The starting design is a 75-residue minibinder whose two helices lie against strands and loops of a twin-arginine translocation signal domain-containing protein from Mycobacteriales.

Target sequence: MSARTRQHVLRTLAVAVAAATATVLSPTGEAAAAVRPGLYTSTTWSSGIILLQREGRVQNGELVLIGRYRIHPTRNGGYVDFFPSHRVIMNSDGRGGYEGPAFLGGLEVGRFTLTPR

Starting design: SLKDQLEELEIQYGVMKKWAKIKLGKLKKEIKRAAKKSGKAYRRAVKKYKRLRKKLKRVLRKAMRIIQRLRRRLQ

In silico complex, binder last:
Amino acid sequence: MSARTRQHVLRTLAVAVAAATATVLSPTGEAAAAVRPGLYTSTTWSSGIILLQREGRVQNGELVLIGRYRIHPTRNGGYVDFFPSHRVIMNSDGRGGYEGPAFLGGLEVGRFTLTPR
Amino acid sequence: SLKDQLEELEIQYGVMKKWAKIKLGKLKKEIKRAAKKSGKAYRRAVKKYKRLRKKLKRVLRKAMRIIQRLRRRLQ
């Protein structure tokens, strides 16, 4: 068995072990580690007032509205960047949805929510 | 599609403008309240307002440049 073949097998096994280890080590955290796929009502807030509300979908690690946005996973959900310097945080609300602050240039300006449909 | 991307970005830009207007309006009210308290409080509130106004204008300008590039590509 050549060194290249052994190294390839070890890389494959390491990826599989890391995935299995992550599942075993954090069963509850794994279930809440990313934004769950599904249909949502997305709502954009300013001081309790709705500025924008529309259907959204989470699929393939993306938030899908009219456009599509990569969801960067976090320990408690994820975030998306709608524009450079326009980040929105989506933390699990413990009820199947997500909520968090919205930022412009690092300034918190409002809130964003995903409510399961 | 580029048309869908542009539509989404224009919607997001509209929300960004509303957020910026509301936030700056709140800071203007803080300046008025601070003027009643002290000269130091007033200067802090004005400095904060000017910093945030400049930052928000820069963010909105960059966003509009992205939108304008897409508009031209669709022409």
């Amino acid at each position: 068995m050549s060194a290249r073949t052994r190294q390839h097998v070890l890389r494959t096994l390491a990826v599989a072990v890391a995935a299995a280890t992550a599942t075993v080590l954090s069963p509850t955290g794994e279930a809440a580690a990313a934004v769950r796929p599904g249909l949502y009502t997305s709502t954009t807030w300013s001081s309790g007032i709705i500025l924008l509300q529309r259907e959204g979908r989470v699929q393939n690690g993306e938030l899908v509205l009219i456009g599509r946005y990569r969801i960067h996973p976090t320990r408690n959900g994820g975030y998306v960047d709608f524009f450079p310097s326009h980040r929105v945080i989506m933390n699990s609300d413990g009820r199947g949805g997500y909520e968090g602050p919205a930022f412009l240039g690092g300034l918190e300006v409002g809130r964003f929510t995903l409510t399961p449909r | 599609s580029l048309k869908d991307q542009l539509e989404e970005l224009e919607i997001q830009y509209g929300v960004m403008k509303k957020w910026a207007k509301i936030k700056l309006g709140k800071l203007k009210k803080e300046i008025k309240r601070a003027a009643k308290k002290s000269g130091k409080a007033y200067r802090r509130a004005v400095k904060k307002y000017k910093r945030l106004r400049k930052k928000l204008k820069r963010v909105l300008r960059k966003a509009m440049r992205i939108i304008q590039r897409l508009r031209r590509r669709l022409q």

Helix 1 supplies most of the interface. Its E8 forms a salt bridge with target R54, while M16 and W19 rest on a largely hydrophobic surface. Helix 2 adds contacts around target F83 and L104. All structures and binding effects described here are inferred by computation, and none is measured. Each step compares a substitution with the reference, the best design so far.

## Step 1: Position 55

Problem: In helix 2, binder K55 rests against target G105. What does K55->R do?

Solution: Predicted binding is essentially unchanged. Arginine forms a hydrogen bond to the backbone of G105, but the two long, positive side chains seem to serve equally well beside this loop. The starting design remains the reference.

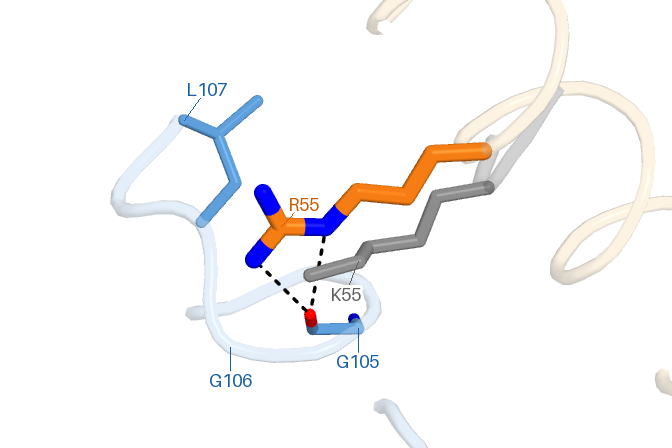
K55->R beside target G105, G106 and L107, with the old side chain in gray, the new one in orange and target residues in blue. Throughout, dashed lines are the polar contacts of just the one model drawn; the discussion ignores those that don't recur across predictions.

## Step 2: Position 23

Problem: Binder K23, in helix 1, touches target L107. How does reversing its charge with K23->E affect the design?

Solution: Predicted binding is improved. E23 reaches both L107 and V109 of the target. Binder W19 gains a hydrogen bond to the V109 backbone, while binder L56 loses contact with L107. The glutamate forms no salt bridge, so the benefit may come from how helix 1 settles along this strand. K23->E is carried forward.

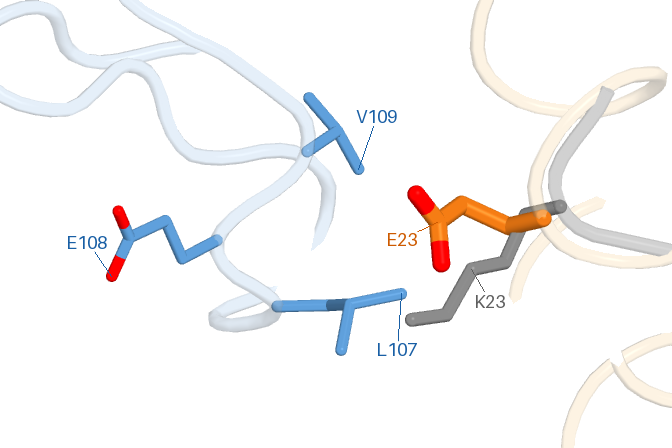
K23->E near target L107, E108 and V109, with the old binder laid onto the new pose.

## Step 3: Position 67

Problem: Binder I67, in helix 2, lies against the ring of target F83. What follows from I67->A?

Solution: The substitution weakens predicted binding. Alanine keeps no lasting contact with the target. Farther off, binder E8 gains a hydrogen bond to target Y69 but loses its contact with L65 and its bonds to the target backbone at I66 and G67. The bulk of isoleucine probably helps cover F83 and steady the pose, and the reference keeps it.

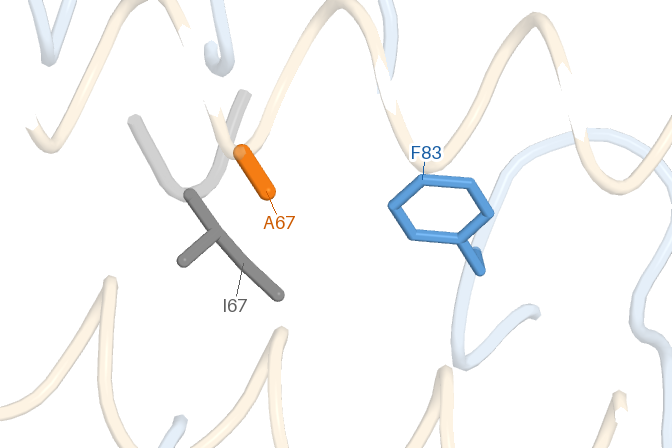
I67->A beside target F83.

## Step 4: Position 19

Problem: Binder W19, in helix 1, touches target T44, L51, H86, A102, V109 and G110, and hydrogen-bonds to the backbone of W45 and V109. How does W19->L fare?

Solution: Predicted binding is stronger. Leucine touches only L51 and V109 and gives up the hydrogen bonds. Binder V15 now reaches target T44 and binder E8 bonds to target Y69, although binder V59 loses contact with target L104. A smaller hydrophobic side chain may let the helix seat more comfortably, so a long list of contacts need not mean a better fit. W19->L joins K23->E in the reference.

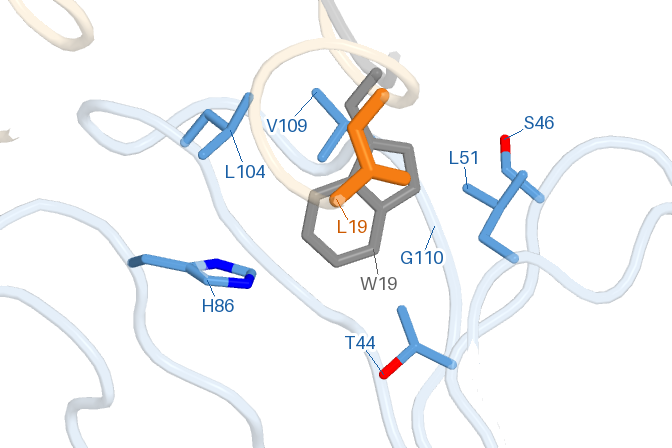
W19->L among target T44, S46, L51, H86, L104, V109 and G110.

## Step 5: Position 8

Problem: Binder E8, in helix 1, pairs with target R54, lies against L65, I66, G67 and Y69, and hydrogen-bonds to Y69 and the I66 backbone. What is the effect of E8->W?

Solution: Predicted binding is reduced. Tryptophan touches target L52, L65, I66 and Y69 and still bonds to Y69, but the salt bridge and backbone bond disappear. Binder D4 and E7 also part from target I66. Added hydrophobic contact apparently cannot replace the charge pairing, and E8 stays.

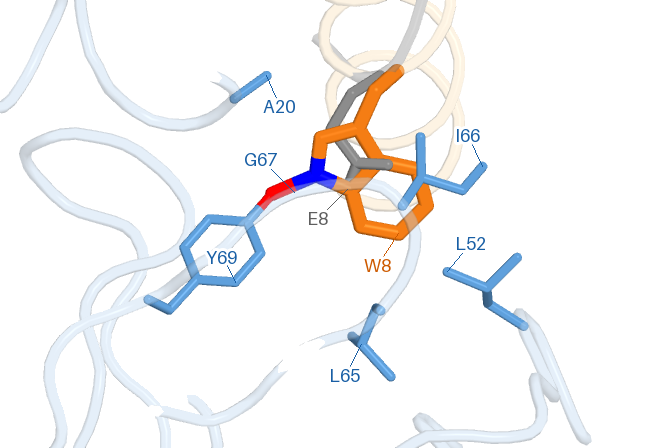
E8->W near target L52, L65, I66, G67 and Y69, with the old binder laid onto the new pose.

## Step 6: Position 55

Problem: In the current reference, binder K55 hydrogen-bonds to the backbone of target G105. What does K55->R do in this setting?

Solution: There is no clear change in predicted binding. Arginine makes the same backbone bond, which suggests that either side chain is an adequate donor. The reference retains lysine.

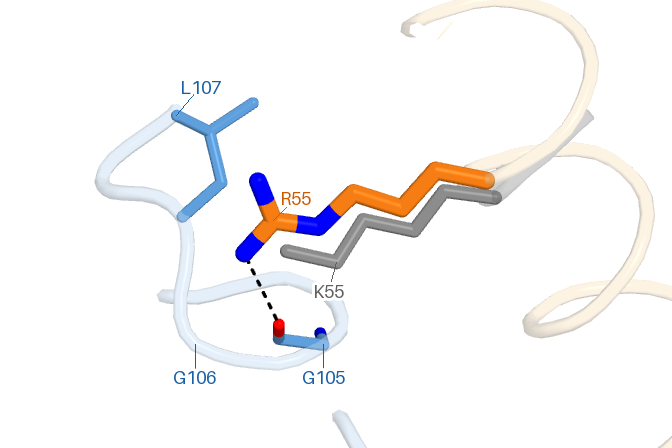
K55->R beside target G105, G106 and L107.

## Step 7: Position 4

Problem: Near the start of helix 1, binder D4 touches target I66. How does the design respond to the hydrophobic substitution D4->L?

Solution: Predicted binding stays about level. Leucine meets the same isoleucine and finds no new partner. Although it is the closer chemical match, this contact may be too peripheral for that to matter. D4 is kept.

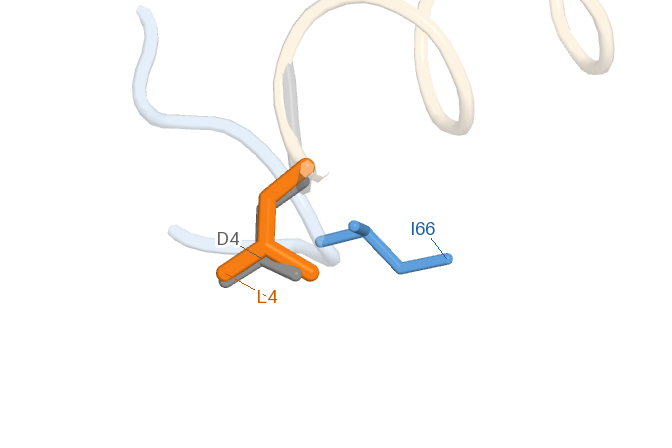
D4->L beside target I66.

## Step 8: Position 8

Problem: Binder E8 holds its salt bridge to target R54 and its contacts with L65, I66, G67 and Y69. What happens when E8->D shortens the side chain by one carbon?

Solution: The shorter acid improves predicted binding. Aspartate no longer touches L65, but it preserves the salt bridge and the hydrogen bonds to Y69 and the I66 backbone. Nearby, binder Q5, L9 and Y13 gain contacts with target G67, Y69 and F83 respectively, while binder Q12 loses F83. Making the same bonds over a shorter reach plausibly draws the helix closer. E8->D enters the reference.

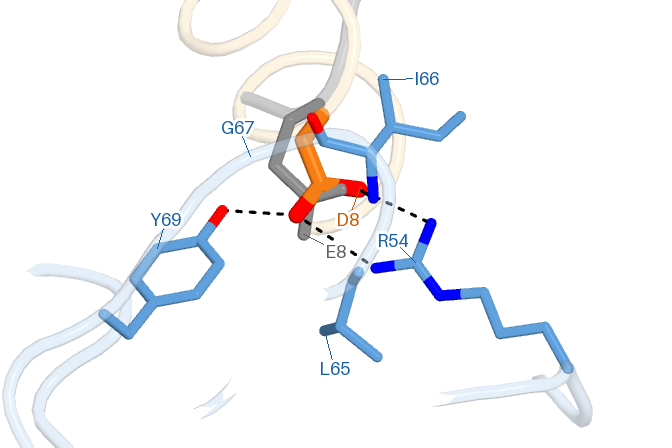
E8->D among target R54, L65, I66, G67 and Y69.

## Step 9: Position 63

Problem: Binder A63, in helix 2, sits against target F83. What comes of removing its methyl group with A63->G?

Solution: Predicted binding is about the same. Glycine only grazes F83, and binder K55 no longer nestles against target G105. The methyl group seems to contribute little, perhaps because larger binder side chains already surround F83. The reference keeps alanine.

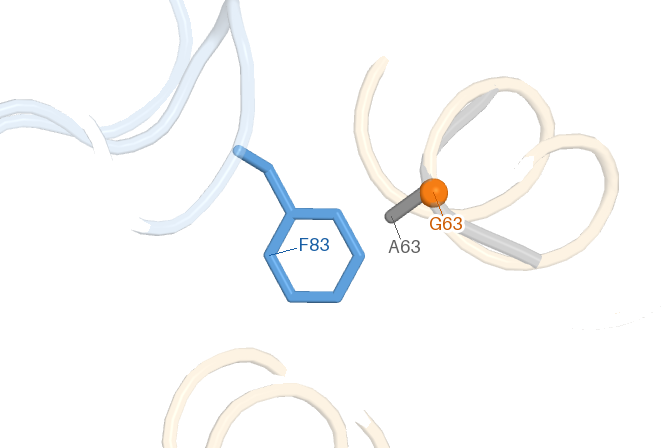
A63->G beside target F83.

## Step 10: Position 5

Problem: Binder Q5, in helix 1, touches target G67 and hydrogen-bonds to the backbone of R68. How does Q5->N compare?

Solution: The substitution leaves predicted binding essentially unchanged. The shorter amide keeps the bond to R68 and drops the G67 contact, which therefore appears dispensable. Q5 remains in the reference.

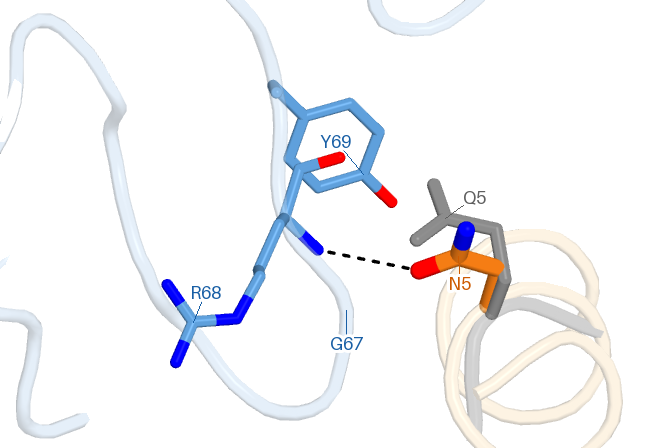
Q5->N near target G67, R68 and Y69.

## Step 11: Position 68

Problem: Binder Q68, in helix 2, has no consistent partner on the target. Does adding a positive charge with Q68->R alter predicted binding?

Solution: Predicted binding holds steady. Arginine also stays out of regular contact, so its charge probably has nothing on the target to pair with. The substitution is not carried forward.

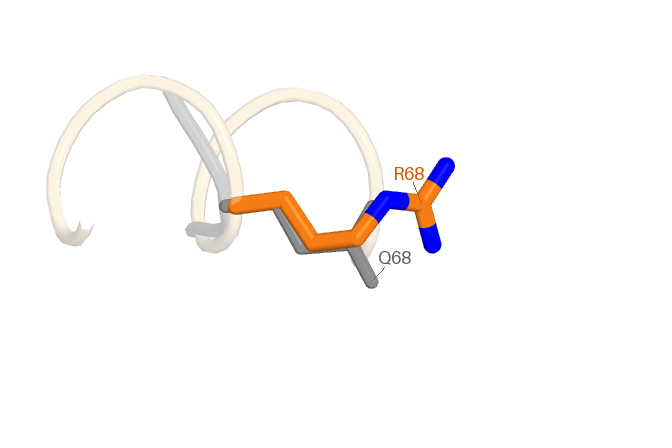
Q68->R, with no target residue close enough to be drawn.

## Step 12: Position 44

Problem: Binder R44 lies in helix 2, outside the interface. What does R44->K do?

Solution: Predicted binding is effectively unchanged. Lysine preserves the charge and likewise does not engage the target, which likely explains the result. The reference stays as it is.

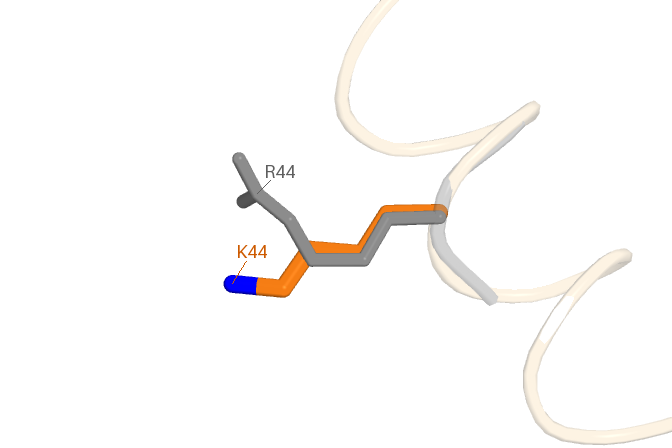
R44->K, with no target residue near enough to appear.

## Step 13: Position 8

Problem: Binder D8 forms the salt bridge with target R54, touches I66, G67 and Y69, and bonds to Y69 and the I66 backbone. How does a neutral amide fare in D8->Q?

Solution: Predicted binding is weaker. Glutamine still touches I66, G67 and Y69 and bonds to Y69, but loses the salt bridge and backbone bond. Binder D4 and Q5 lose their contacts too, though binder Q12 gains target F83 and binder I22 gains target S46. Together with E8->W, this points to a need for negative charge opposite R54. D8 is retained.

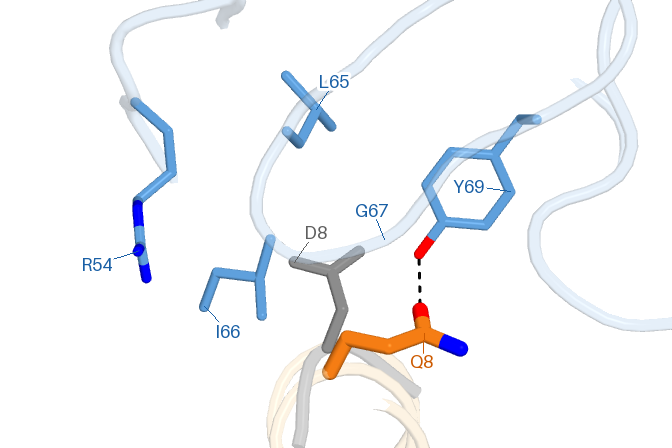
D8->Q among target R54, L65, I66, G67 and Y69.

## Step 14: Position 66

Problem: The binder's own I66, in helix 2, rests on target F83 and P84. What is the effect of moving its branch point with I66->L?

Solution: Predicted binding is much as before. Leucine keeps F83 and lets go of P84, suggesting that the proline contact adds little. Isoleucine stays in the reference.

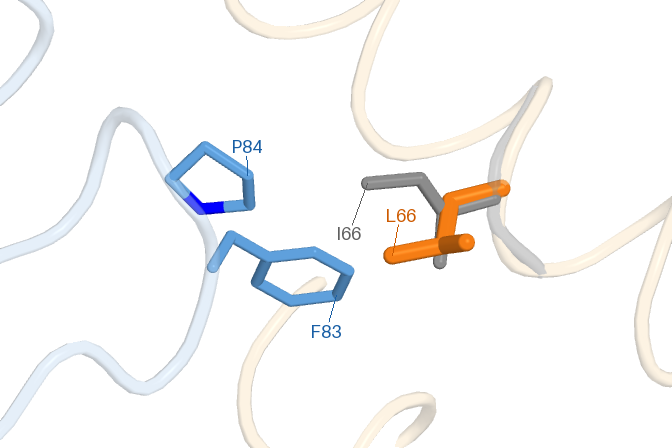
I66->L beside target F83 and P84, with the old binder laid onto the new pose.

## Step 15: Position 9

Problem: Binder L9, in helix 1, contacts the aromatic target residues Y69 and F83. How does a polar ring behave here, in L9->H?

Solution: No real shift in predicted binding follows. Histidine keeps both contacts and adds a hydrogen bond to the backbone of target F82, while binder Y13 loses F83. The gain and loss may offset each other. L9 is kept.

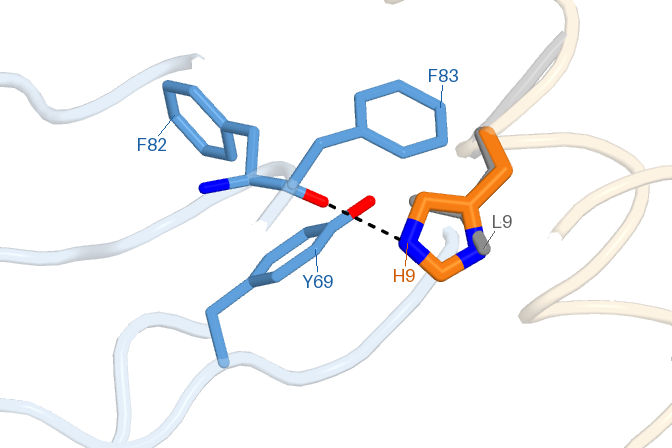
L9->H near target Y69, F82 and F83.

## Step 16: Position 4

Problem: Binder D4 still lies against target I66. With aspartate now at position 8, what does D4->I do?

Solution: Predicted binding is roughly unchanged. Isoleucine touches target I66, while binder E7 loses contact with that residue and D8 loses its bond to the backbone there. As with D4->L, a hydrophobic side chain seems to offer no net advantage. The reference keeps D4.

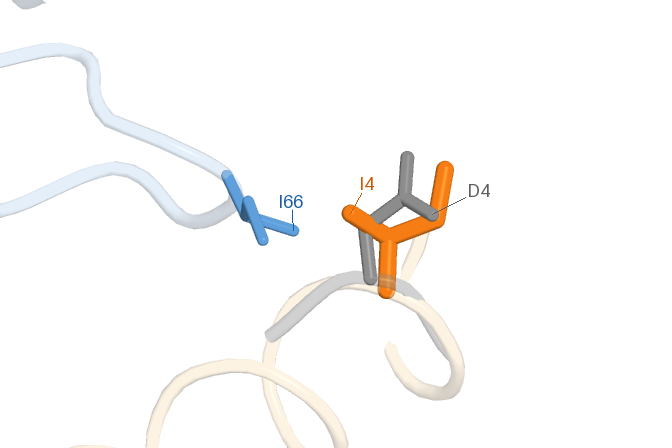
D4->I beside target I66.

## The best design

The best design in the series carries K23->E, W19->L and E8->D, all in helix 1. Its predicted binding is far stronger than that of the starting design, and its interface is modelled with confidence.

Final design: SLKDQLEDLEIQYGVMKKLAKIELGKLKKEIKRAAKKSGKAYRRAVKKYKRLRKKLKRVLRKAMRIIQRLRRRLQ

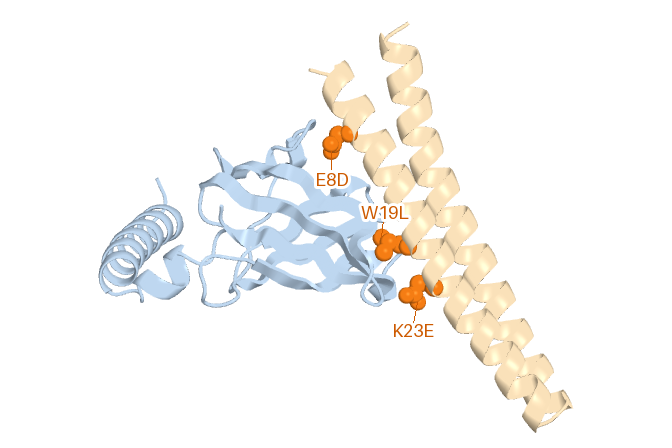
The whole final complex, with the target in pale blue, the binder in pale orange and the side chains that differ from the start as orange spheres.

## What this target wants from a binder

The predictions favor an acid at binder position 8, preferably aspartate, to pair with target R54 and hydrogen-bond to Y69 and the I66 backbone. Farther along helix 1, they prefer leucine to tryptophan at position 19, against target L51 and V109, and glutamate to lysine at position 23, beside V109.

They also favor hydrophobic cover for target F83, which binder L9, Y13, M16, A63, I66 and I67 surround in the final model. Position 67 appears to need bulk, whereas position 63 tolerates glycine, 66 leucine and 9 histidine. The roles of Y13 and M16 rest on modelled contacts alone. The substitutions tried at binder positions 4, 5 and 55, and outside the interface at 44 and 68, make little difference.

For stronger predicted binding, avoid a neutral side chain at position 8, whether amide or aromatic, avoid the bulk of tryptophan at position 19, and avoid trimming position 67 to alanine.